# Antibody substitutions against a Novosphingobium DUF4019 protein

The target is a DUF4019 domain-containing protein from Novosphingobium, possibly a single domain of it: MEYLGSGPIDWLCSAEAFLALVDRDDWAASWQATHKSFQLLNTVDWWAKASEGVRGRVGKPITRRLEKVDFTPAPPNGYWTVTFKARYAKAGDVTETLQMASEDGGWKVTAITVE

The starting antibody Fv, numbered sequentially along its heavy (H:) and light (L:) chains: VH: EVQLQESGPSLVKPSQTLSLTCSVTGDSVTNGYWSWIRKFPGNKLEYMGYINYKGYTYYHPSLKSRISITRDTSKNQYYLQLNSVTTEDTATYYCARQFDFYWGQGTSVTVSS VL: DIVLTQSPATLSVTPGDSVSLSCRASQSIILLLHWYQQKSHESPRLLIKYASNRVSGIPSRFSGSGSGTDFTLSINSVETEDFGMYFCQQGTGDPTTFGGGTKLEIK

Predicted complex (target, then binder):
């Protein structure tokens, strides 16, 4: 997936950077990259354990492509929903959905689901 | 529901400044990105710029230093100023909330002697 | 600027026909492409956002597809209220830009 240079797609770049950390099983770094609201509700230890469980179930990541994006204009600054179609070694095709919220002039993951 | 309504003069003389107001109801002008777009005779649409929730502005390069977009949060309005107009600026002007894609009704502005 | 080229410029059809309208970008805009309908003397109405996301209240006969540089708006079984202008808009670059439009008219 090619990044589109400078400008208004920082949220997509942040989503992809987060997933790169997750793909490497770097649970501490990926947790650090989440929005403060996620961090307040979920400890790094919880995140690591939950993520190891999901990895064990789905296997290693193989491919990922962007499938859908959408913007929800809700206070304070809106949310991006970013949906990827991914393939994992054990689970095959899954849908990964990230929600991005603004923080300190950037965008950070505030939710992720894998289905 | 967010509603936007443009207001301002329908006739402006060349070299003068075009000033338009967008009145917003249903949400605060401090939430989101608030744009101006114009439609020329012949149905060509041109994106002019925005003011965002922090008050930061973006302007189309072709409009350079003659455009200004501002807001008044106490009135829940945002504004377009276009300096040194010519007959080429004759168009229907719309205000719009970017990302929601809601548009005002549009206001027709003719630039003529 | 990212140029959006819409084709055809005019499409003449009979109600009940199914049609496809094309929008091609001069460089990849990933999925950041929106489709509008504009009837005479009305504001543009958003139909499809982000290439394929149909807006609530838009009939299911409208659908969008594509990614990268090539995008399509499809109307299955055109109805009489569908005649008018159709524009695409990209939201990737600064500035955001519009296509030149396709006129859908009754044959």
């Amino acid at each position: 997936m090619e990044y589109l240079g400078s400008g208004p797609i920082d949220w997509l770049c942040s989503a992809e950077a987060f997933l790169a950390l997750v793909d490497r099983d770097d649970w501490a770094a990926s947790w650090q990259a989440t929005h403060k609201s996620f961090q307040l509700l979920n400890t790094v230890d919880w995140w690591a354990k939950a993520s190891e469980g999901v990895r064990g179930r789905v296997g290693k990541p193989i491919t990922r492509r962007l499938e859908k994006v959408d913007f929800t204009p809700a206070p304070p600054n809106g949310y991006w929903t970013v949906t990827f179609k991914a393939r994992y070694a054990k689970a095959g095709d899954v849908t990964e959905t990230l929600q991005m919220a603004s923080e300190d002039g950037g965008w950070k993951v505030t939710a992720i689901t894998v289905e | 529901e967010v509603q936007l309504q443009e207001s301002g003069p329908s006739l402006v003389k060349p070299s003068q400044t075009l000033s338009l107001t967008c009145s917003v109801t249903g949400d605060s002008v401090t939430n989101g990105y608030w744009s101006w777009i114009r439609k020329f005779p012949g149905n060509k649409l041109e994106y002019m710029g925005y003011i965002n929730y922090k008050g930061y502005t973006y302007y189309h390069p072709s409009l350079k230093s003659r455009i200004s977009i501002t807001r008044d949060t106490s009135k829940n309005q945002y504004y377009l100023q276009l300096n040194s107009v010519t007959t080429e600026d004759t168009a229907t002007y719309y205000c719009a909330r970017q990302f929601d894609f809601y548009w005002g009704q549009g206001t027709s502005v003719t630039v003529s002697s | 600027d990212i140029v959006l080229t819409q084709s055809p410029a005019t499409l003449s059809v009979t109600p009940g026909d199914s049609v496809s309208l094309s929008c091609r970008a001069s460089q990849s805009i990933i999925l950041l492409l929106h489709w509008y309908q504009q009837k005479s003397h009305e504001s543009p109405r958003l139909l499809i956002k982000y290439a394929s996301n149909r807006v609530s209240g838009i009939p299911s006969r409208f659908s969008g597809s594509g990614s990268g540089t090539d995008f399509t708006l499809s109307i299955n079984s055109v109805e009489t209220e569908d005649f008018g202008m159709y524009f695409c808009q990209q939201g990737t670059g600064d500035p955001t830009t519009f296509g030149g439009g396709t006129k859908l008219e009754i044959k």

None of these binders has been made or tested, and all structures and binding effects are predictions.

## Trial 1

What follows from H:F99Y, L:L32M and L:T92A? H:Phe99 rests on the target's Phe71 and Trp80, L:Leu32 meets Trp11, and L:Thr92 grazes Pro8 (unprefixed residues are always the target's).

The variant is a better predicted binder and becomes the parent sequence. H:Tyr99 keeps only Phe71, L:Met32 spans Trp11 and Trp80, and L:Ala92 brushes Pro8 and Ile9. Flexible methionine may fit well between the tryptophans, though its contribution is not isolated.

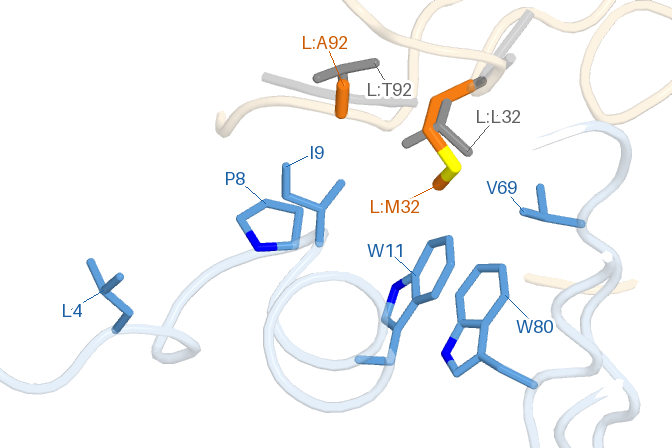
L:L32M and L:T92A near Pro8, Ile9, Trp11 and Trp80, with old side chains gray, new ones orange and target residues blue. Only one of the repeated predictions is pictured each time, with dashes for its possible hydrogen bonds; the text counts only contacts that most of the models share.

## Trial 2

H:Tyr99 touches Phe71, L:Ile30 touches Leu12, L:Met32 lies against Trp11 and Trp80, and L:Asn53 hydrogen-bonds to the Val69 backbone. How do H:Y99L, L:I30W, L:M32L and L:N53K fare?

They are expected to reduce affinity sharply, so the parent sequence stays. No reliable bound arrangement emerges, leaving the cause open. Losing an aromatic ring or the asparagine's hydrogen bond could matter, as could tryptophan's bulk.

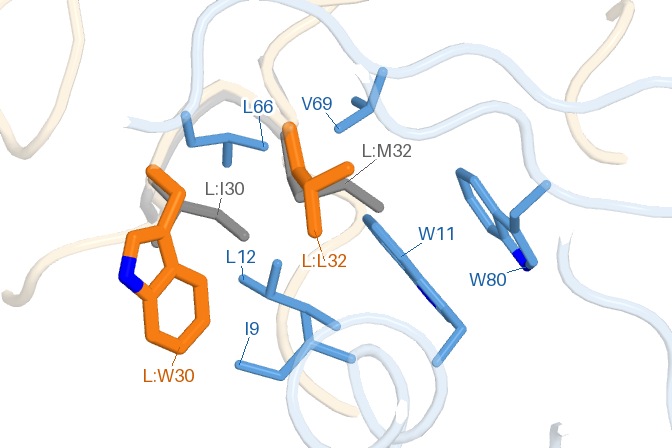
L:M32L and L:I30W overlaid on the earlier design's pose, near Trp11, Leu12 and Trp80.

## Trial 3

In the light chain's CDR3, L:Asp94 contacts Pro8, while L:Thr96 has no lasting partner. What do L:D94Y and L:T96F do?

The pair outperforms the parent sequence in silico and is carried forward. L:Tyr94 covers Gly7 and Pro8, L:Phe96 also meets Pro8, and L:Leu31 gains Glu67. Aromatic faces pack well against proline rings, which probably suits this target loop.

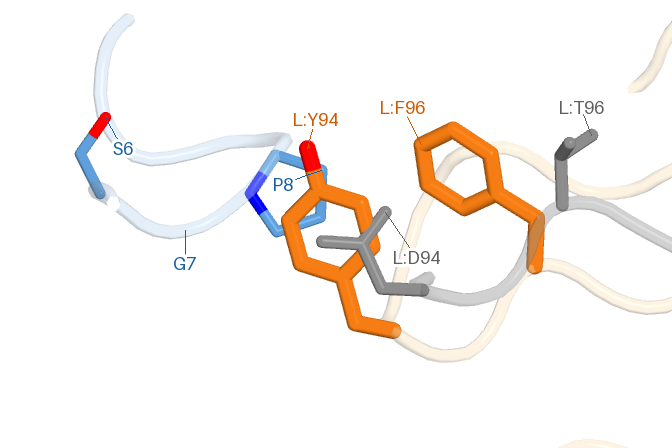
L:D94Y and L:T96F beside Gly7 and Pro8.

## Trial 4

What happens with H:K54E, L:A92T, L:Y94V and L:F96A? H:Lys54 skims Asp104 and Gly105, L:Ala92 skims Pro8 and Ile9, L:Tyr94 covers Gly7 and Pro8, and L:Phe96 meets Pro8.

This variant is predicted to bind much worse and is dropped. H:Glu54 and L:Ala96 lack steady contacts, while L:Thr92 and L:Val94 only brush the target. Elsewhere, L:Leu31 loses Glu67, L:Met32 loses Ile9, and L:Asn53 loses its packing on Lys68. Removing the rings around Pro8 is a likely cause, although glutamate near Asp104 may also hurt.

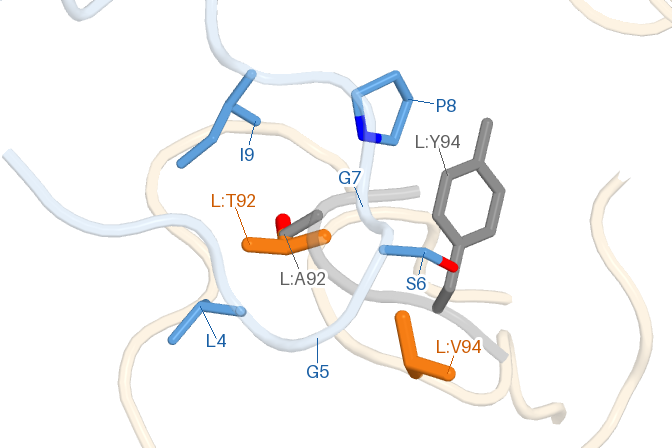
L:Y94V and L:A92T near Gly7, Pro8 and Ile9.

## Trial 5

H:Lys54 lies at the edge of Asp104 and Gly105, and L:Ile30 now sits against Ile9 and Leu66. How does predicted binding respond to H:K54R and L:I30Y?

The substitutions are expected to enhance affinity, and both join the parent sequence. H:Arg54 remains peripheral, while L:Tyr30 lies on Ile9 and Leu12, a nonpolar surface that plausibly suits its ring. Farther away, H:Asn31 gains Pro75, H:Tyr53 gains Pro76, and H:Gly32 forms a backbone-to-backbone hydrogen bond with Pro76, suggesting that the whole Fv settles differently.

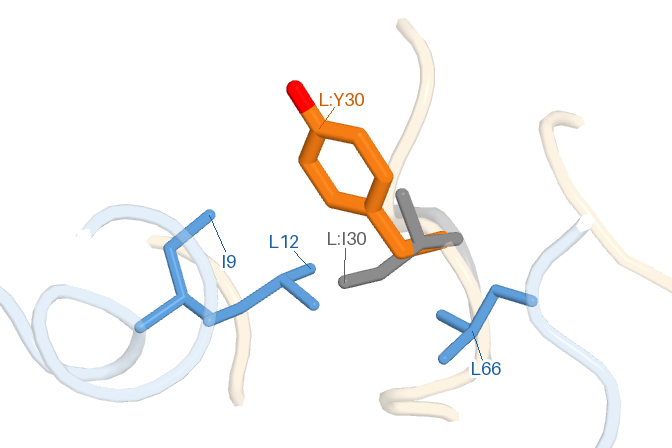
L:I30Y with Ile9, Leu12 and Leu66.

## Trial 6

L:Leu31 runs along the strand from Leu66 to Val69, and framework residue L:Lys49 forms a salt bridge with Asp70. What comes of L:L31F and L:K49H?

The result is a far poorer predicted binder and is set aside. Its placement is too uncertain to assign contacts. Histidine, shorter than lysine and mostly neutral, would probably forfeit the salt bridge, and phenylalanine may crowd the strand.

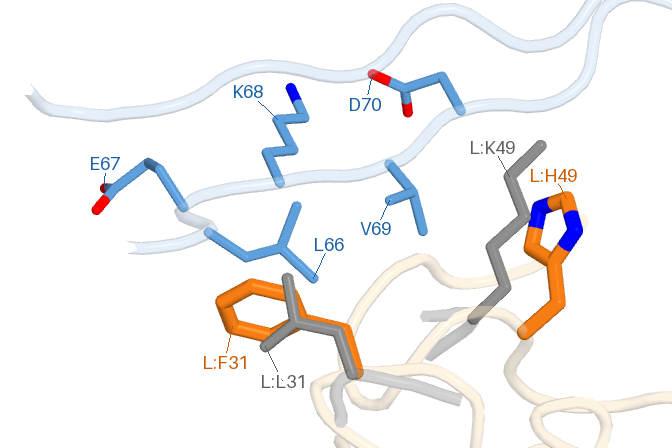
L:L31F and L:K49H by the strand from Leu66 to Asp70.

## Trial 7

How do H:T57G and L:F96E compare with the parent sequence? H:Thr57 lightly touches Met1, Glu2 and Tyr3, and L:Phe96 leans on Pro8.

They underperform badly in silico and are not kept. Neither new residue holds a contact, and the H:Gly32 hydrogen bond to Pro76 disappears. Glutamate is probably a poor partner for nonpolar Pro8, consistent with trial 4, but glycine could also loosen the heavy chain's CDR2.

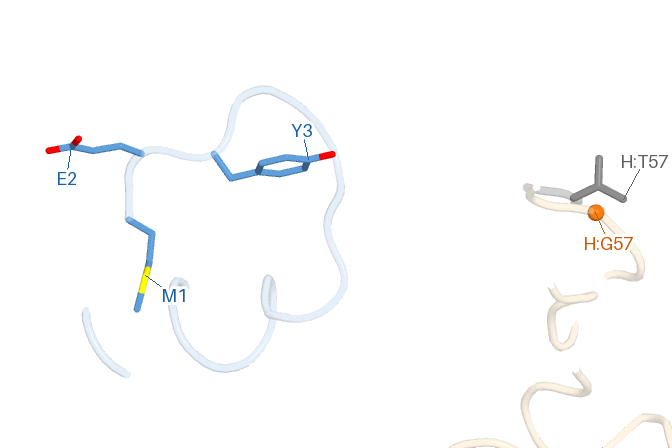
H:T57G near Met1, Glu2 and Tyr3.

## Trial 8

H:Asn31 contacts Pro75, and H:Tyr58 just reaches Glu2. What is the effect of H:N31Y with H:Y58S?

The variant is predicted to bind worse, leaving the parent sequence unchanged. H:Ser58 has no regular partner, but H:Tyr31 spreads from Pro73 to Pro76 and hydrogen-bonds to the Ala74 backbone. Meanwhile H:Gly32 and H:Tyr53 lose Pro76, and L:Tyr50 loses Phe71. The larger ring may win its contacts by displacing more useful ones.

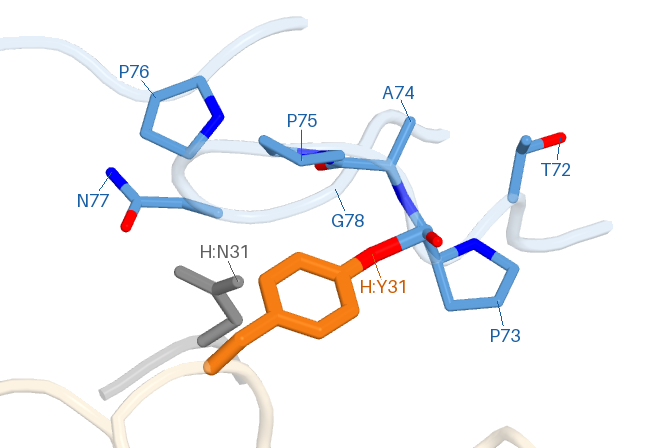
H:N31Y against the loop containing Pro73, Ala74, Pro75 and Pro76.

## Trial 9

Where do H:Y33H and L:G93E lead? H:Tyr33 rests against Asn77, and L:Gly93 has slight contact with Pro8.

Predicted binding is about the same, and neither substitution is adopted. H:His33 hydrogen-bonds to Asn77, while L:Glu93 still only grazes Pro8. Trading packing for a hydrogen bond may be an even exchange, since polar groups must give up water to pair.

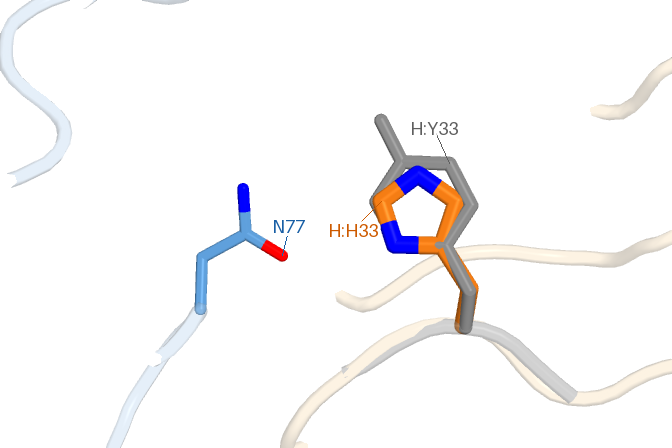
H:Y33H beside Asn77.

## Trial 10

H:Tyr99 now contacts both Phe71 and Trp80, which L:Tyr50 also touches along with Val69 and Asp70. What do H:Y99M and L:Y50R bring?

A large reduction in affinity is expected, so the parent sequence stands. The model cannot place this variant with confidence. Although arginine could in principle pair with Asp70, both substitutions remove rings from the target's aromatic patch, probably weakening central packing.

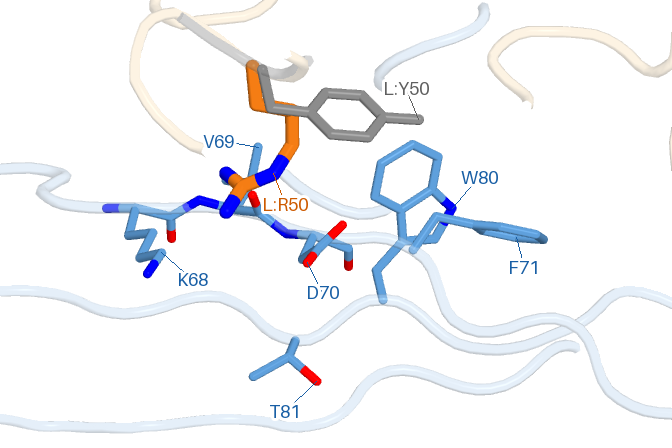
L:Y50R superimposed on the earlier design's pose, near Val69, Asp70, Phe71 and Trp80.

## Trial 11

How does the Fv fare with H:Y53T, H:R97I and L:A92W? H:Tyr53 lies on Pro76 and Asn77, H:Arg97 brushes Pro73, and L:Ala92 brushes Pro8 and Ile9.

It is a much poorer predicted binder and is discarded. With no dependable pose, explanations are tentative. Threonine may be too short to cover Pro76, tryptophan may not fit where alanine does, and the arginine may support its own loop.

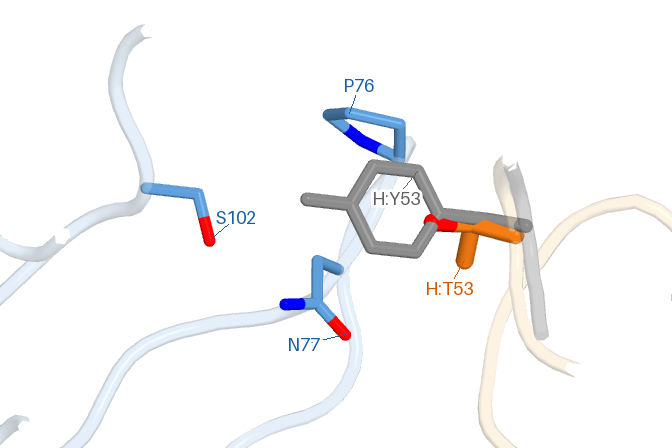
H:Y53T laid onto the earlier design's pose, near Pro76 and Asn77.

## Trial 12

H:Tyr33 contacts Asn77 and L:Gly93 skims Pro8, whereas L:Ser52 and L:Val55 make no consistent contact. What results from H:Y33E, L:S52T, L:V55A and L:G93D?

The combination is predicted to bind better and becomes the parent sequence. H:Glu33 only grazes Asn77, L:Asp93 only grazes Pro8, and L:Thr52 and L:Ala55 still lack steady partners. The contacts do not explain the gain.

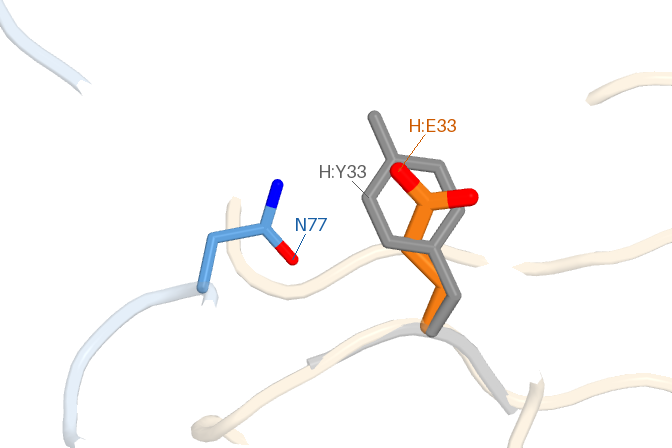
H:Y33E next to Asn77.

## Trial 13

What changes with L:L31M and L:N53D? L:Leu31 follows the strand from Leu66 to Val69, while L:Asn53 lies against Lys68 and hydrogen-bonds to the Val69 backbone.

The pair falls far below the parent sequence in silico and is dropped. L:Met31 retains only Glu67 and Lys68, and L:Asp53 scarcely reaches Lys68 or Val69. H:Asp100 also loses Phe71 and Pro73, and L:Met32 loses Trp80. Aspartate lacks asparagine's side-chain hydrogen-bond donor, and branched leucine may fit the strand more closely than methionine.

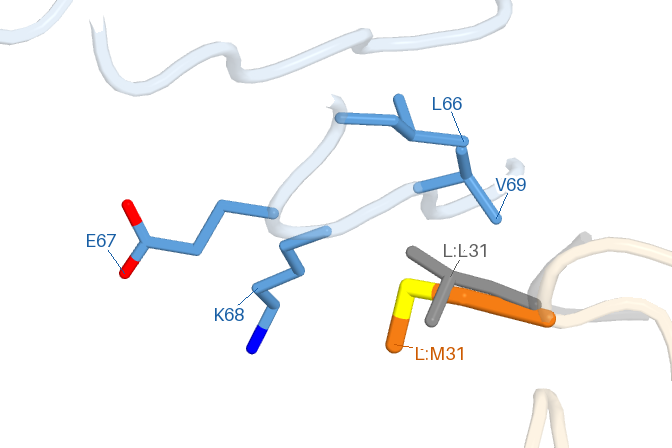
L:L31M along Leu66, Glu67, Lys68 and Val69.

## Trial 14

H:Gly32 hydrogen-bonds backbone to backbone with Pro76, and H:Arg54 just touches Gly105. What difference do H:G32L and H:R54N make?

Expected affinity hardly changes, and the parent sequence is retained. H:Leu32 preserves the hydrogen bond and adds packing on Phe71, Pro73 and Asn77, while H:Asn54 has no stable contact. A backbone bond need not depend on the side chain, which may explain the tolerance. The extra packing either adds little or is offset by losing arginine.

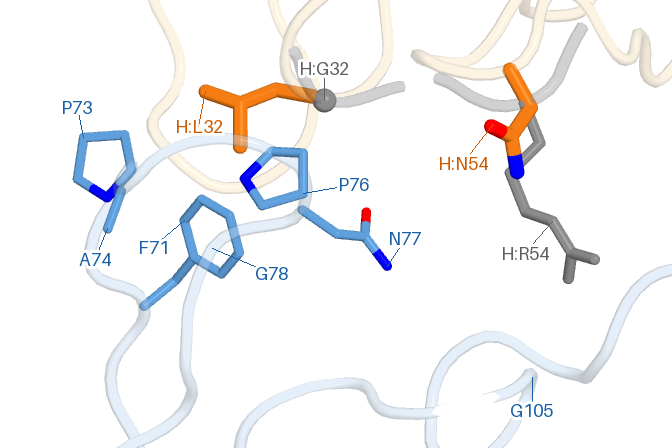
H:G32L and H:R54N with Phe71, Pro73, Pro76, Asn77 and Gly105.

## Trial 15

H:Asn31 sits on Pro75, and H:Glu33 lightly touches Asn77. How does H:N31Y behave alongside H:E33Q?

This variant underperforms in silico and is not carried forward. H:Tyr31 contacts Pro73, Ala74, Pro76 and Asn77 and hydrogen-bonds to the Ala74 backbone, while H:Gln33 has no steady partner. H:Asp100 loses Phe71, and H:Gly32 and H:Tyr53 again lose Pro76. The resemblance to trial 8 points toward tyrosine disturbing its neighbors, though neither trial tests it alone.

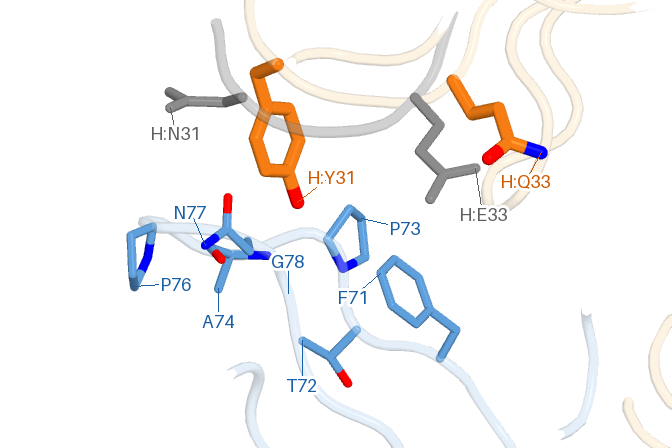
H:N31Y and H:E33Q near Pro73, Ala74, Pro76 and Asn77.

## Trial 16

What follows from L:M32F and L:A92D? L:Met32 nestles against Ile9, Trp11 and Trp80, and L:Ala92 skims Pro8 and Ile9.

The variant is predicted to bind far worse, so the parent sequence remains. L:Phe32 keeps Ile9 and Trp11 but exchanges Trp80 for Leu12, and L:Asp92 stays marginal. H:Arg54 gains packing on Gly105, but L:Tyr30 loses Ile9 and Leu12, and H:Asp100 loses Pro73. The rigid ring may displace L:Tyr30, and a charge beside Ile9 may add a penalty.

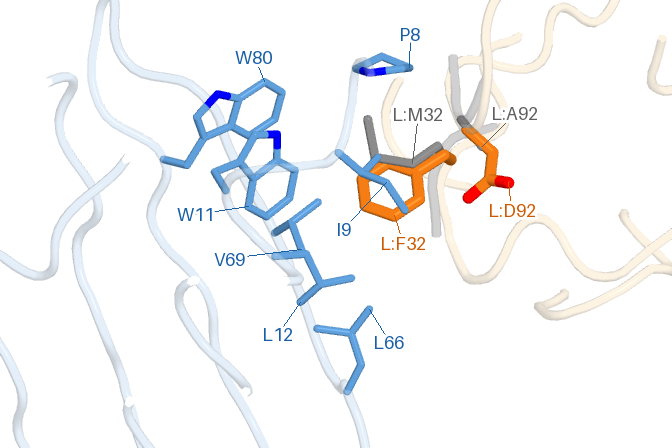
L:M32F and L:A92D among Pro8, Ile9, Trp11, Leu12 and Trp80.

## The resulting design

The best design comes from trial 12 and includes the substitutions of trials 1, 3 and 5. It is a far better predicted binder than the start, with a confidently modelled interface.

Its sequence is: VH: EVQLQESGPSLVKPSQTLSLTCSVTGDSVTNGEWSWIRKFPGNKLEYMGYINYRGYTYYHPSLKSRISITRDTSKNQYYLQLNSVTTEDTATYYCARQYDFYWGQGTSVTVSS VL: DIVLTQSPATLSVTPGDSVSLSCRASQSIYLMLHWYQQKSHESPRLLIKYATNRASGIPSRFSGSGSGTDFTLSINSVETEDFGMYFCQQGADYPFTFGGGTKLEIK

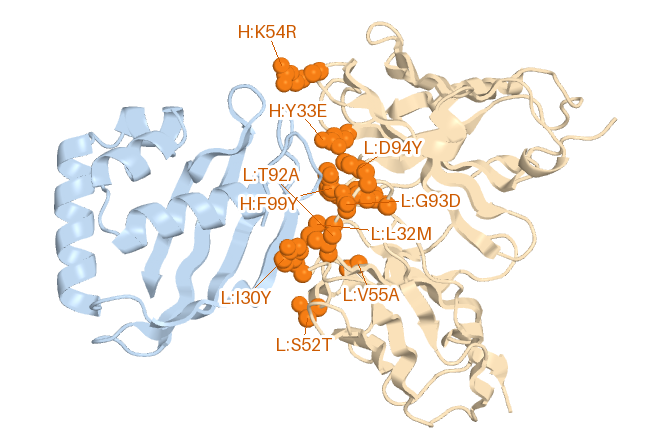
The whole final complex, with the target pale blue, the binder pale orange and side chains that differ from the start as orange spheres.

## What the target wants

The predictions favor aromatic cover on the target's nonpolar surfaces: H:Tyr99 and L:Tyr50 on Phe71 and Trp80, L:Tyr94 and L:Phe96 around Pro8, and L:Tyr30 on Ile9 and Leu12. Flexible L:Met32 links Ile9 and Trp11 to Trp80.

Along the target's strand, they favor branched L:Leu31, the amide of L:Asn53 at the Val69 backbone, and positive L:Lys49 opposite Asp70. The proline-rich loop is held by compact H:Asn31 at Pro75, the backbone of H:Gly32 and the ring of H:Tyr53 at Pro76, and H:Asp100 against Phe71 and Pro73. H:33 and L:93 appear tolerant of polar or acidic side chains.

Because the substitutions come in groups, individual assignments remain inferences. The predictions argue against removing the interface's central rings, giving up the salt bridge or backbone hydrogen bonds, placing acid at L:53, L:92 or L:96, and putting bulky rings at H:31, L:31, L:32 or L:92. New contacts appear to help only when the established ones largely survive.